The starting design is a nanobody that lies across a mostly helical face of the bacterial phosphocarrier protein HPr, touching it with all three CDR loops and part of its framework. Every structure and outcome here is a computed prediction, not a laboratory measurement.

The target sequence is: MVSRIIEITNKSGLHVRPAARLSKAAEHCSSKVEIVYEGTVINAKSLLNIVSKAIAKGTEVELRCTGTNEEEDLEYMAEAFQNLE

The starting nanobody, numbered sequentially rather than by an antibody scheme, is: QVQLQESGGGLVQAGGSLRLSCAASRSSSVIREMNWYRQPPGMQRELVATIRSKRNIKYADSVKGRFTISRDRARNTVYLQMNSLKPEDTGVYYCNARVLNLDTGEYEDYWGQGTQVTVSS

The predicted pose of the binder on its target:
Amino acid sequence: MVSRIIEITNKSGLHVRPAARLSKAAEHCSSKVEIVYEGTVINAKSLLNIVSKAIAKGTEVELRCTGTNEEEDLEYMAEAFQNLE
Amino acid sequence: QVQLQESGGGLVQAGGSLRLSCAASRSSSVIREMNWYRQPPGMQRELVATIRSKRNIKYADSVKGRFTISRDRARNTVYLQMNSLKPEDTGVYYCNARVLNLDTGEYEDYWGQGTQVTVSS
Repeated sequence: MVSRIIEITNKSGLHVRPAARLSKAAEHCSSKVEIVYEGTVINAKSLLNIVSKAIAKGTEVELRCTGTNEEEDLEYMAEAFQNLE
Repeated sequence: QVQLQESGGGLVQAGGSLRLSCAASRSSSVIREMNWYRQPPGMQRELVATIRSKRNIKYADSVKGRFTISRDRARNTVYLQMNSLKPEDTGVYYCNARVLNLDTGEYEDYWGQGTQVTVSS
């Protein structure tokens, strides 16, 4: 398992469209992709899981990847966070 | 859309070295992998090197041990260090990016215009 702290910088936070972009990026990972927010573990491959937490701009979350390609998937997902809007 | 611009090509004597650069435009796209291809005179374009991550790099057998691909994510640039060049390395070198479209979930390919590498004996 590898992880990185990510600040949510996009204007809308993890609202429906940014969340859909994130979940689509995560679906292309072979790793288990999780977002940790306030002690809660969110499945990044689930749009509903992401949206349900209403995570706002300026929030720090932990991006967590687990699997054979976890380092590659972590870098790729970190870039996805930069391209949500 | 991602725009790619290659540079660093030129004429070099056999045994020499060149470093190719490919700068990618900053956009709302997520680049999954970067590739270098080459097209020798009168031949089909062939894959030379692929980088997906620091630990996921692949080379064509013909360049293994002589060429090194690397990526500077901060500059959004990929490099190809070419050492011990041979006349058979002559060709147009193309940068390619495989990009995930986050709206469709489909991969798209983007290509640079190419840079000429000529290795004289």

In CDR1, Val30 rests on the target's Tyr76, Glu79 and Ala80, and Arg32 reaches its His28, Asp73 and Tyr76. Arginines in CDR2 and the framework pair with the target's Glu71, Glu72, Glu75 and Glu79. CDR3 covers the target's Arg21, Ala25 and His28.

The first trial makes p.Ser28Asn + p.Asn56Tyr + p.Leu100Phe + p.Leu102Ala, after which the binder is predicted to show a large loss in affinity relative to the starting design. Ser28 in CDR1 grazes the target, and Asn56 in CDR2 hydrogen-bonds to its Glu72. In CDR3, Leu100 lies against the target's His28 and Tyr76, and Leu102 against Arg21, Ala25 and Asn83. Phenylalanine may crowd one patch while alanine underfills the other, but the variant has no reliable pose and no single mutation can be blamed.

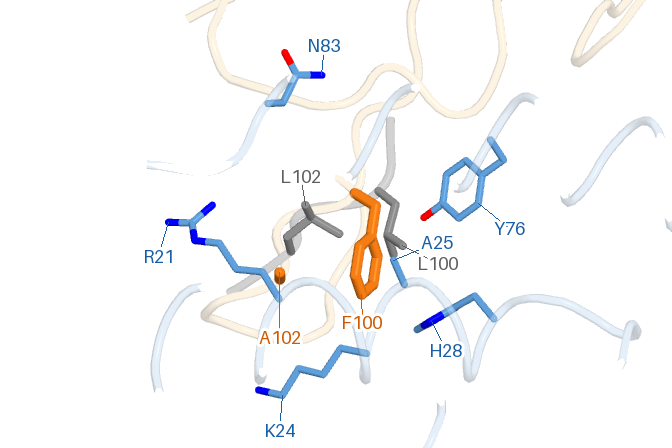
The p.Leu100Phe + p.Leu102Ala sites, with old side chains gray, new ones orange, and target Arg21, Ala25, His28 and Tyr76 blue. Here and below, any dashes link polar atoms that lie close in one sampled model; the description keeps to bonds found in a majority of the models.

The p.Arg32Tyr + p.Asp103Gln variant should, by prediction, bind far less tightly than the running best, still the starting design. Arg32 forms a salt bridge with the target's Asp73, and Asp103 in CDR3 pairs with its Arg17 and Arg21. Both replacements are neutral, so lost charge pairing may explain why no clear pose emerges.

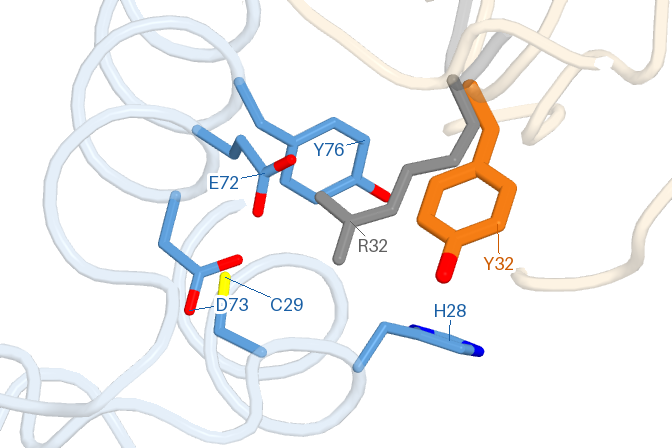
The p.Arg32Tyr site with target His28, Asp73 and Tyr76.

With p.Arg52Lys, the modelled complex holds about as tightly as the running best. Arg52 in CDR2 both leans on the target's Glu72 and forms a salt bridge with it. Lysine keeps only the packing, which suggests that this bridge is dispensable. The mutation is not kept.

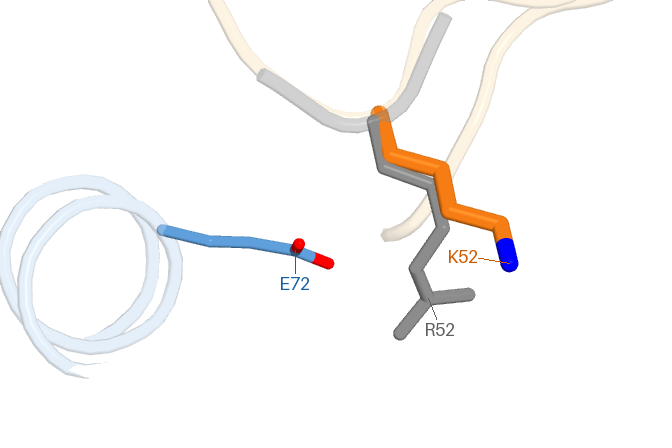
The p.Arg52Lys site with target Glu72.

For p.Ser28Asn + p.Val30Ile + p.Ser53Asn + p.Leu102Phe, predicted affinity sinks far below the running best. All four side chains grow, including Val30 against the target's Tyr76, Ser53 in CDR2 against its Glu72, and Leu102 against its Ala25. These close contacts may have little room to spare, though the variant's placement is too uncertain to locate any clash.

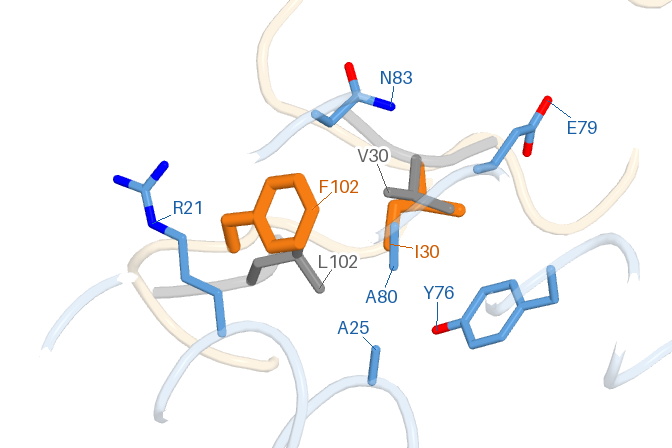
The p.Val30Ile + p.Leu102Phe sites with target Arg21, Ala25, Tyr76 and Glu79.

If the binder carries p.Ser29Thr + p.Arg32Tyr + p.Arg98Tyr + p.Val99Ala, it is expected to bind much less strongly. Ser29 in CDR1 only brushes the target's Asn83, and the two CDR3 residues make no lasting contact, although they could shape their loop. Arg32 is the only substantial contact replaced, but without a dependable pose its share of the loss is unclear.

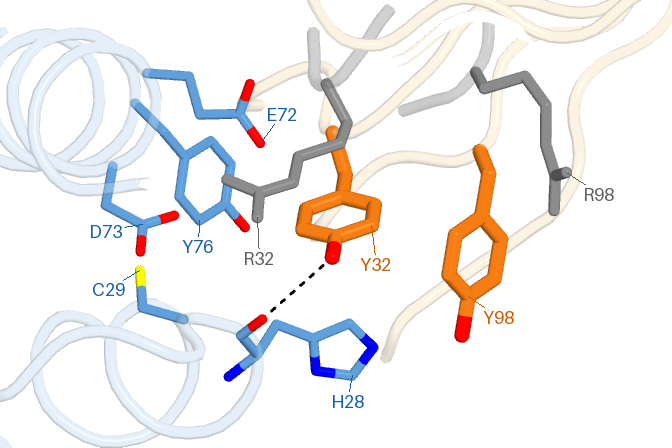
The p.Arg32Tyr + p.Arg98Tyr sites with target His28, Asp73 and Tyr76.

After p.Ile31Met + p.Arg55Ser + p.Leu102Asp + p.Gly105Ile, the binder shows a steep loss in computed affinity. Ile31 in CDR1 scarcely meets the target, whereas Arg55 in CDR2 pairs with its Glu71, a salt bridge serine cannot make. Aspartate puts a charge where Leu102 covers the target's Ala25. Isoleucine may strain CDR3 at Gly105, whose backbone hydrogen-bonds to the target's His28. Any of these could leave the pose unresolved.

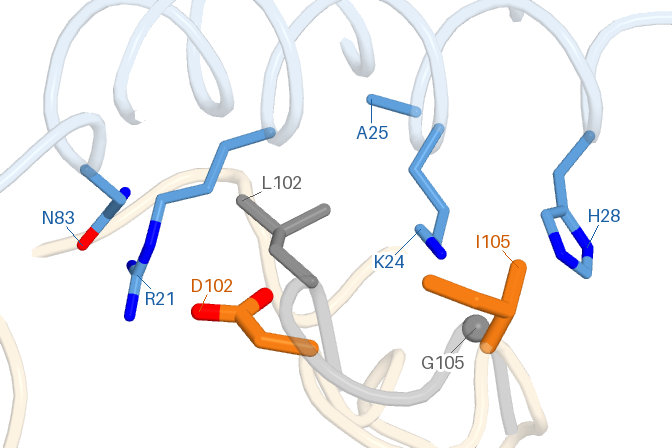
The p.Leu102Asp + p.Gly105Ile sites, laid onto the earlier design's pose, with target Arg21, Ala25 and His28.

The p.Arg32Tyr variant should bind far less tightly than the running best, according to the prediction. Arginine here hydrogen-bonds to the backbone of the target's His28, pairs with Asp73 and lies along Tyr76. Tyrosine has neither its charge nor its flexible reach. In this background, that one substitution is enough to lose a well-defined pose.

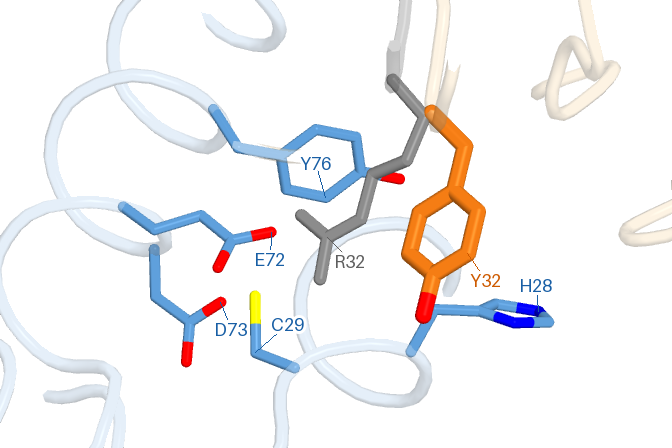
The p.Arg32Tyr site with target His28, Glu72, Asp73 and Tyr76.

The complex between the target and the p.Val30Trp + p.Arg32Ile variant is predicted to be much weaker than the running best. Tryptophan may be too bulky for Val30's seat on the target's Tyr76, Glu79 and Ala80, and isoleucine cannot supply Arg32's polar contacts. No trustworthy pose is available to separate the two effects.

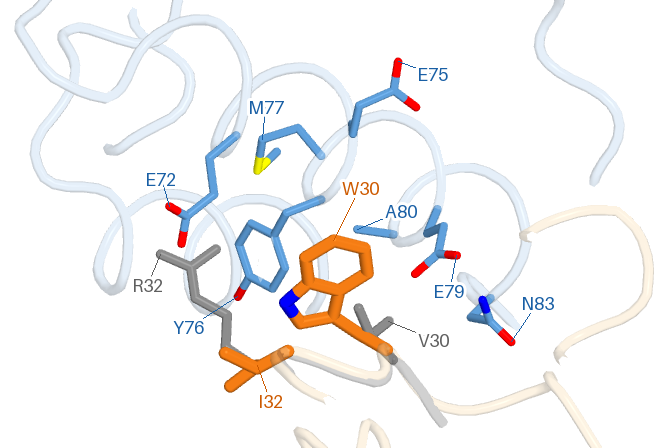
The p.Val30Trp + p.Arg32Ile sites, laid onto the earlier design's pose, with target Tyr76, Glu79 and Ala80.

The p.Ser29Thr + p.Arg32Tyr variant's predicted affinity falls below the running best. Threonine adds a methyl group beside the target's Asn83, while Arg32's bridge to Asp73 is again removed. The loss is milder than with p.Arg32Tyr alone, hinting that Thr29 helps, but the pose remains uncertain and offers no contacts to explain it.

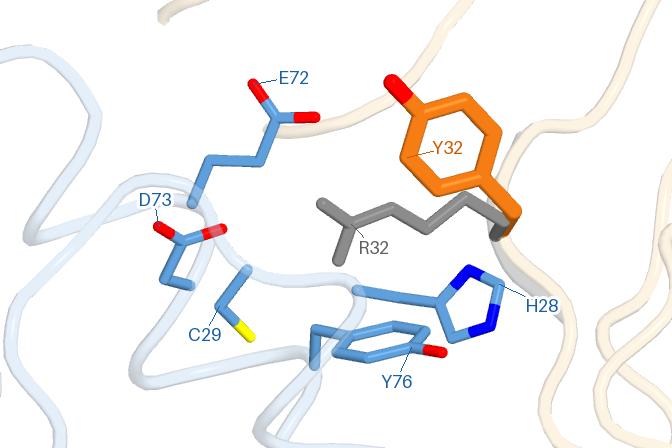
The p.Arg32Tyr site with target His28, Cys29, Asp73 and Tyr76.

Given p.Ser28Tyr + p.Leu100Trp, the binder is expected to hold the target much less strongly. One large ring replaces a serine that skims the target's Arg21 and Asn83, and another replaces the leucine fitted against its His28 and Tyr76. Crowding at either site could account for the lack of a settled pose.

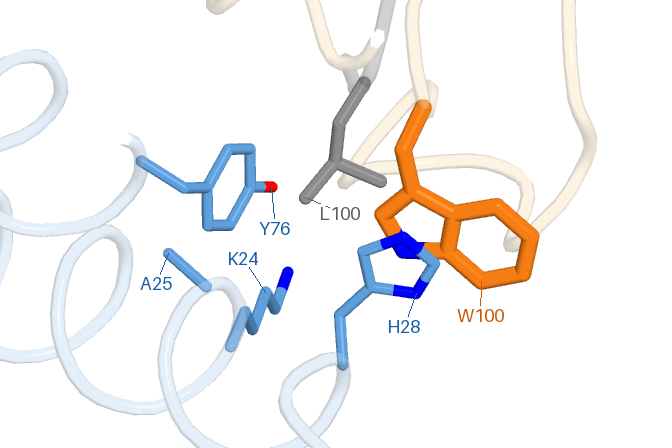
The p.Leu100Trp site with target Lys24, Ala25, His28 and Tyr76.

After p.Ser27Glu + p.Asp103Pro, the binder shows a large predicted loss in affinity. Ser27 in CDR1 has only a glancing contact with the target's Asn83, and glutamate brings negative charge toward a largely acidic surface. Proline removes Asp103's pairing with the target's Arg17 and Arg21 and constrains the CDR3 backbone. The variant cannot be placed reliably, so both remain suspects.

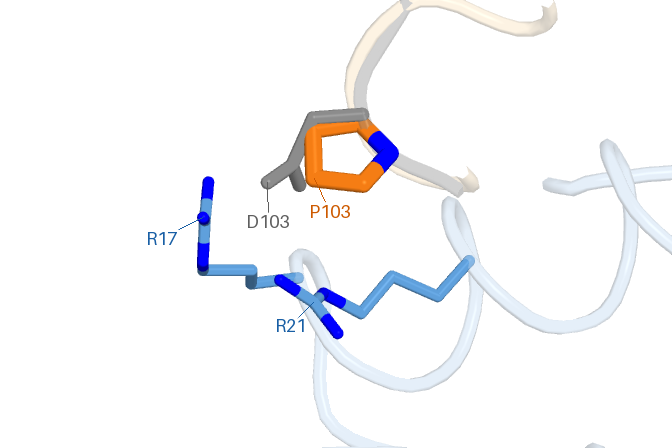
The p.Asp103Pro site, laid onto the earlier design's pose, with target Arg17 and Arg21.

The p.Ser28Ala variant should bind more tightly than the running best, as modelled. Where serine only grazes the target's Arg21 and Asn83, alanine packs against Arg21, plausibly because a methyl group suits the hydrocarbon stem of that side chain. In CDR2, Lys54 also gains packing and a backbone hydrogen bond with the target's Glu75, suggesting that the whole nanobody settles a little differently. This variant becomes the running best.

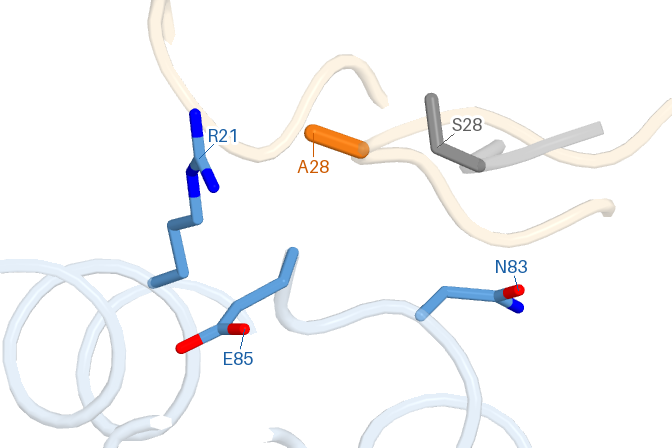
The p.Ser28Ala site with target Arg21, Asn83 and Glu85.

With p.Arg52Lys + p.Arg98His, the computed complex is about as tight as the running best. Lys52 gives up the salt bridge to the target's Glu72 and hardly reaches that residue, while position 98 has no steady contact before or after. Lys54 also lets go of the target's Glu75. These contacts seem to matter little, and neither mutation is kept.

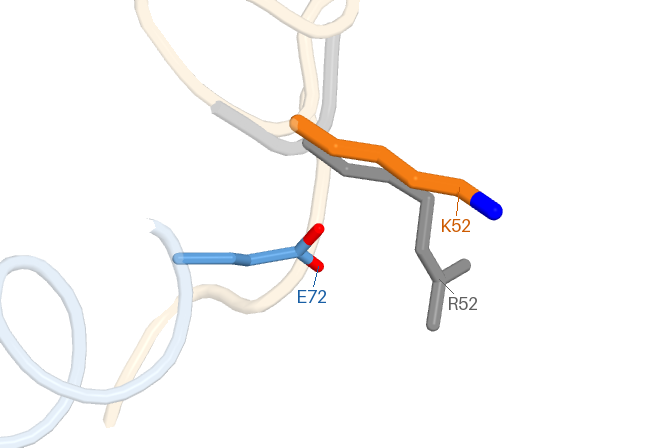
The p.Arg52Lys site with target Glu72.

The p.Ser27Thr + p.Gly105Ala variant's expected affinity drops far below the running best, and its pose is undefined. Each mutation adds just a methyl group, one at the fringe near the target's Asn83 and one where the binder's backbone bonds to its His28. Glycine may allow a turn or close approach that other residues cannot, although it is never replaced alone.

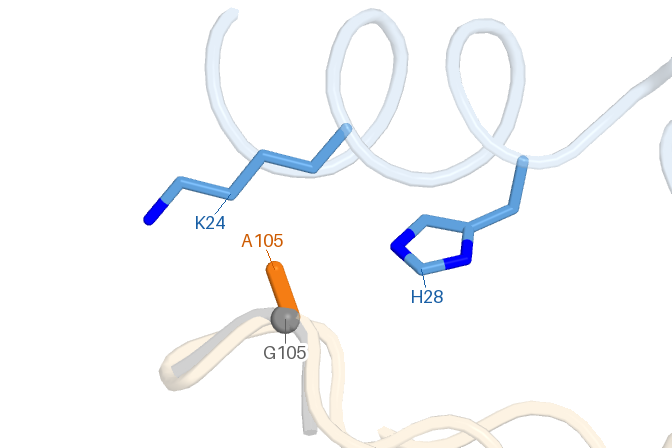
The p.Gly105Ala site with target Lys24 and His28.

If the binder is edited by p.Ala28Thr + p.Arg32Tyr + p.Arg55Lys + p.Arg98His, it is predicted to bind more strongly. Thr28 keeps the packing on the target's Arg21 and extends it to Glu85. Tyr32 lies on the target's Tyr76 but gives up the hydrogen bond to the His28 backbone. Lys55 preserves the salt bridge to the target's Glu71, and His98 makes no steady contact. Elsewhere, Lys54 and Leu100 lose packing on the target's Glu75 and Tyr76, respectively, and Gly105 loses its hydrogen bond.

The contacts do not fully explain the gain, and no one mutation can claim it. Arg32 already lacks its bridge to the target's Asp73 in the Ala28 design, so tyrosine may cost less here than it does in the starting design. All four mutations are carried forward.

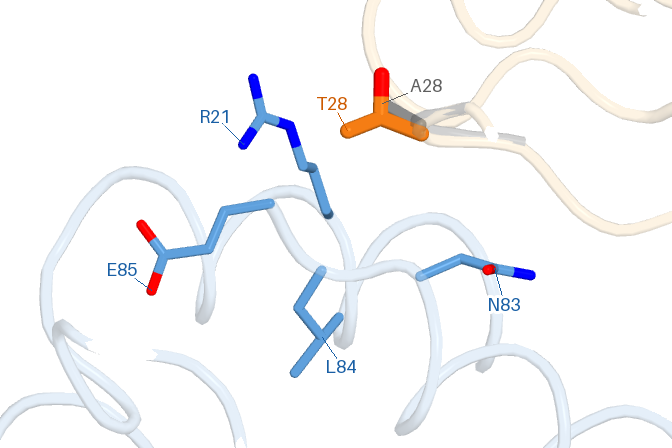
The p.Ala28Thr site with target Arg21, Asn83 and Glu85.

After p.Ser29Thr + p.Glu33Arg, the binder shows a predicted gain in affinity over the running best. Position 29 hydrogen-bonds through its backbone to the target's Asn83 both before and after, and position 33 in CDR1 makes no steady contact in either form. The changes appear in CDR2. Arg52 gains packing on the target's Glu72 and a salt bridge to Asp73, and Ser53 hydrogen-bonds to Glu72, while Lys54 and Asn56 lose their hydrogen bonds. Reversing the charge at 33 may suit the acidic target or free Arg52 to reach it, but the mutations are not separated. Both are kept.

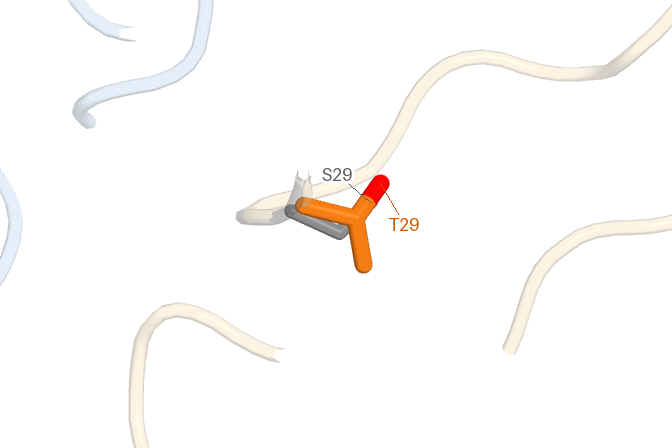
The p.Ser29Thr site, with no target residue close enough to be drawn.

This last variant is the best overall, with a confidently modelled interface and a predicted affinity far above that of the start. It carries p.Ser28Thr + p.Ser29Thr + p.Arg32Tyr + p.Glu33Arg + p.Arg55Lys + p.Arg98His.

Its sequence is: QVQLQESGGGLVQAGGSLRLSCAASRSTTVIYRMNWYRQPPGMQRELVATIRSKKNIKYADSVKGRFTISRDRARNTVYLQMNSLKPEDTGVYYCNAHVLNLDTGEYEDYWGQGTQVTVSS

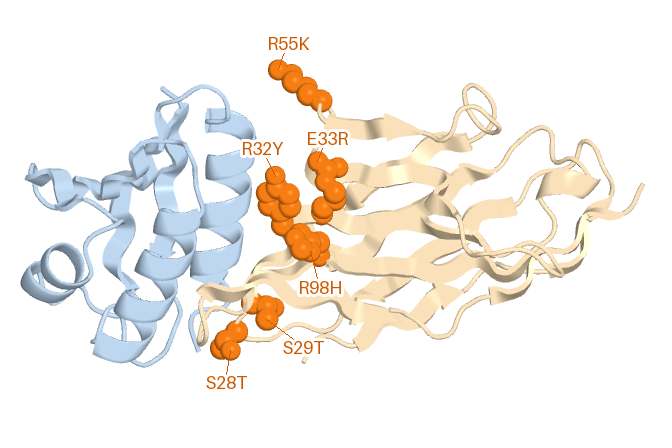
The whole final complex, with the target pale blue, the binder pale orange, and side chains that differ from the start as orange spheres.

The predictions favor a binder that meets this target with compact packing flanked by complementary charges. Val30, Leu100 and Leu102 cover the surface around the target's Ala25, His28, Tyr76 and Ala80, and position 28 does best with alanine or threonine against its Arg21. Position 32 needs to cover the target's Tyr76, with arginine in the starting context and with tyrosine only alongside other changes. Positive side chains at binder positions 52, 55, 71 and 73 face the acidic stretch from Glu71 to Glu79, with lysine tolerated at 52 and 55. At the other end, Asp103 answers the target's Arg21, and Gly105 brings the backbone up to its His28.

The predictions disfavor variants with large rings at binder positions 28, 30, 100 or 102, a shortened or charged residue at 102, no charge at 55 or 103, or a side chain at 105. Those warnings come from combined mutations and are therefore tentative, and position 32 shows that a substitution costly in one background can belong to a better design in another.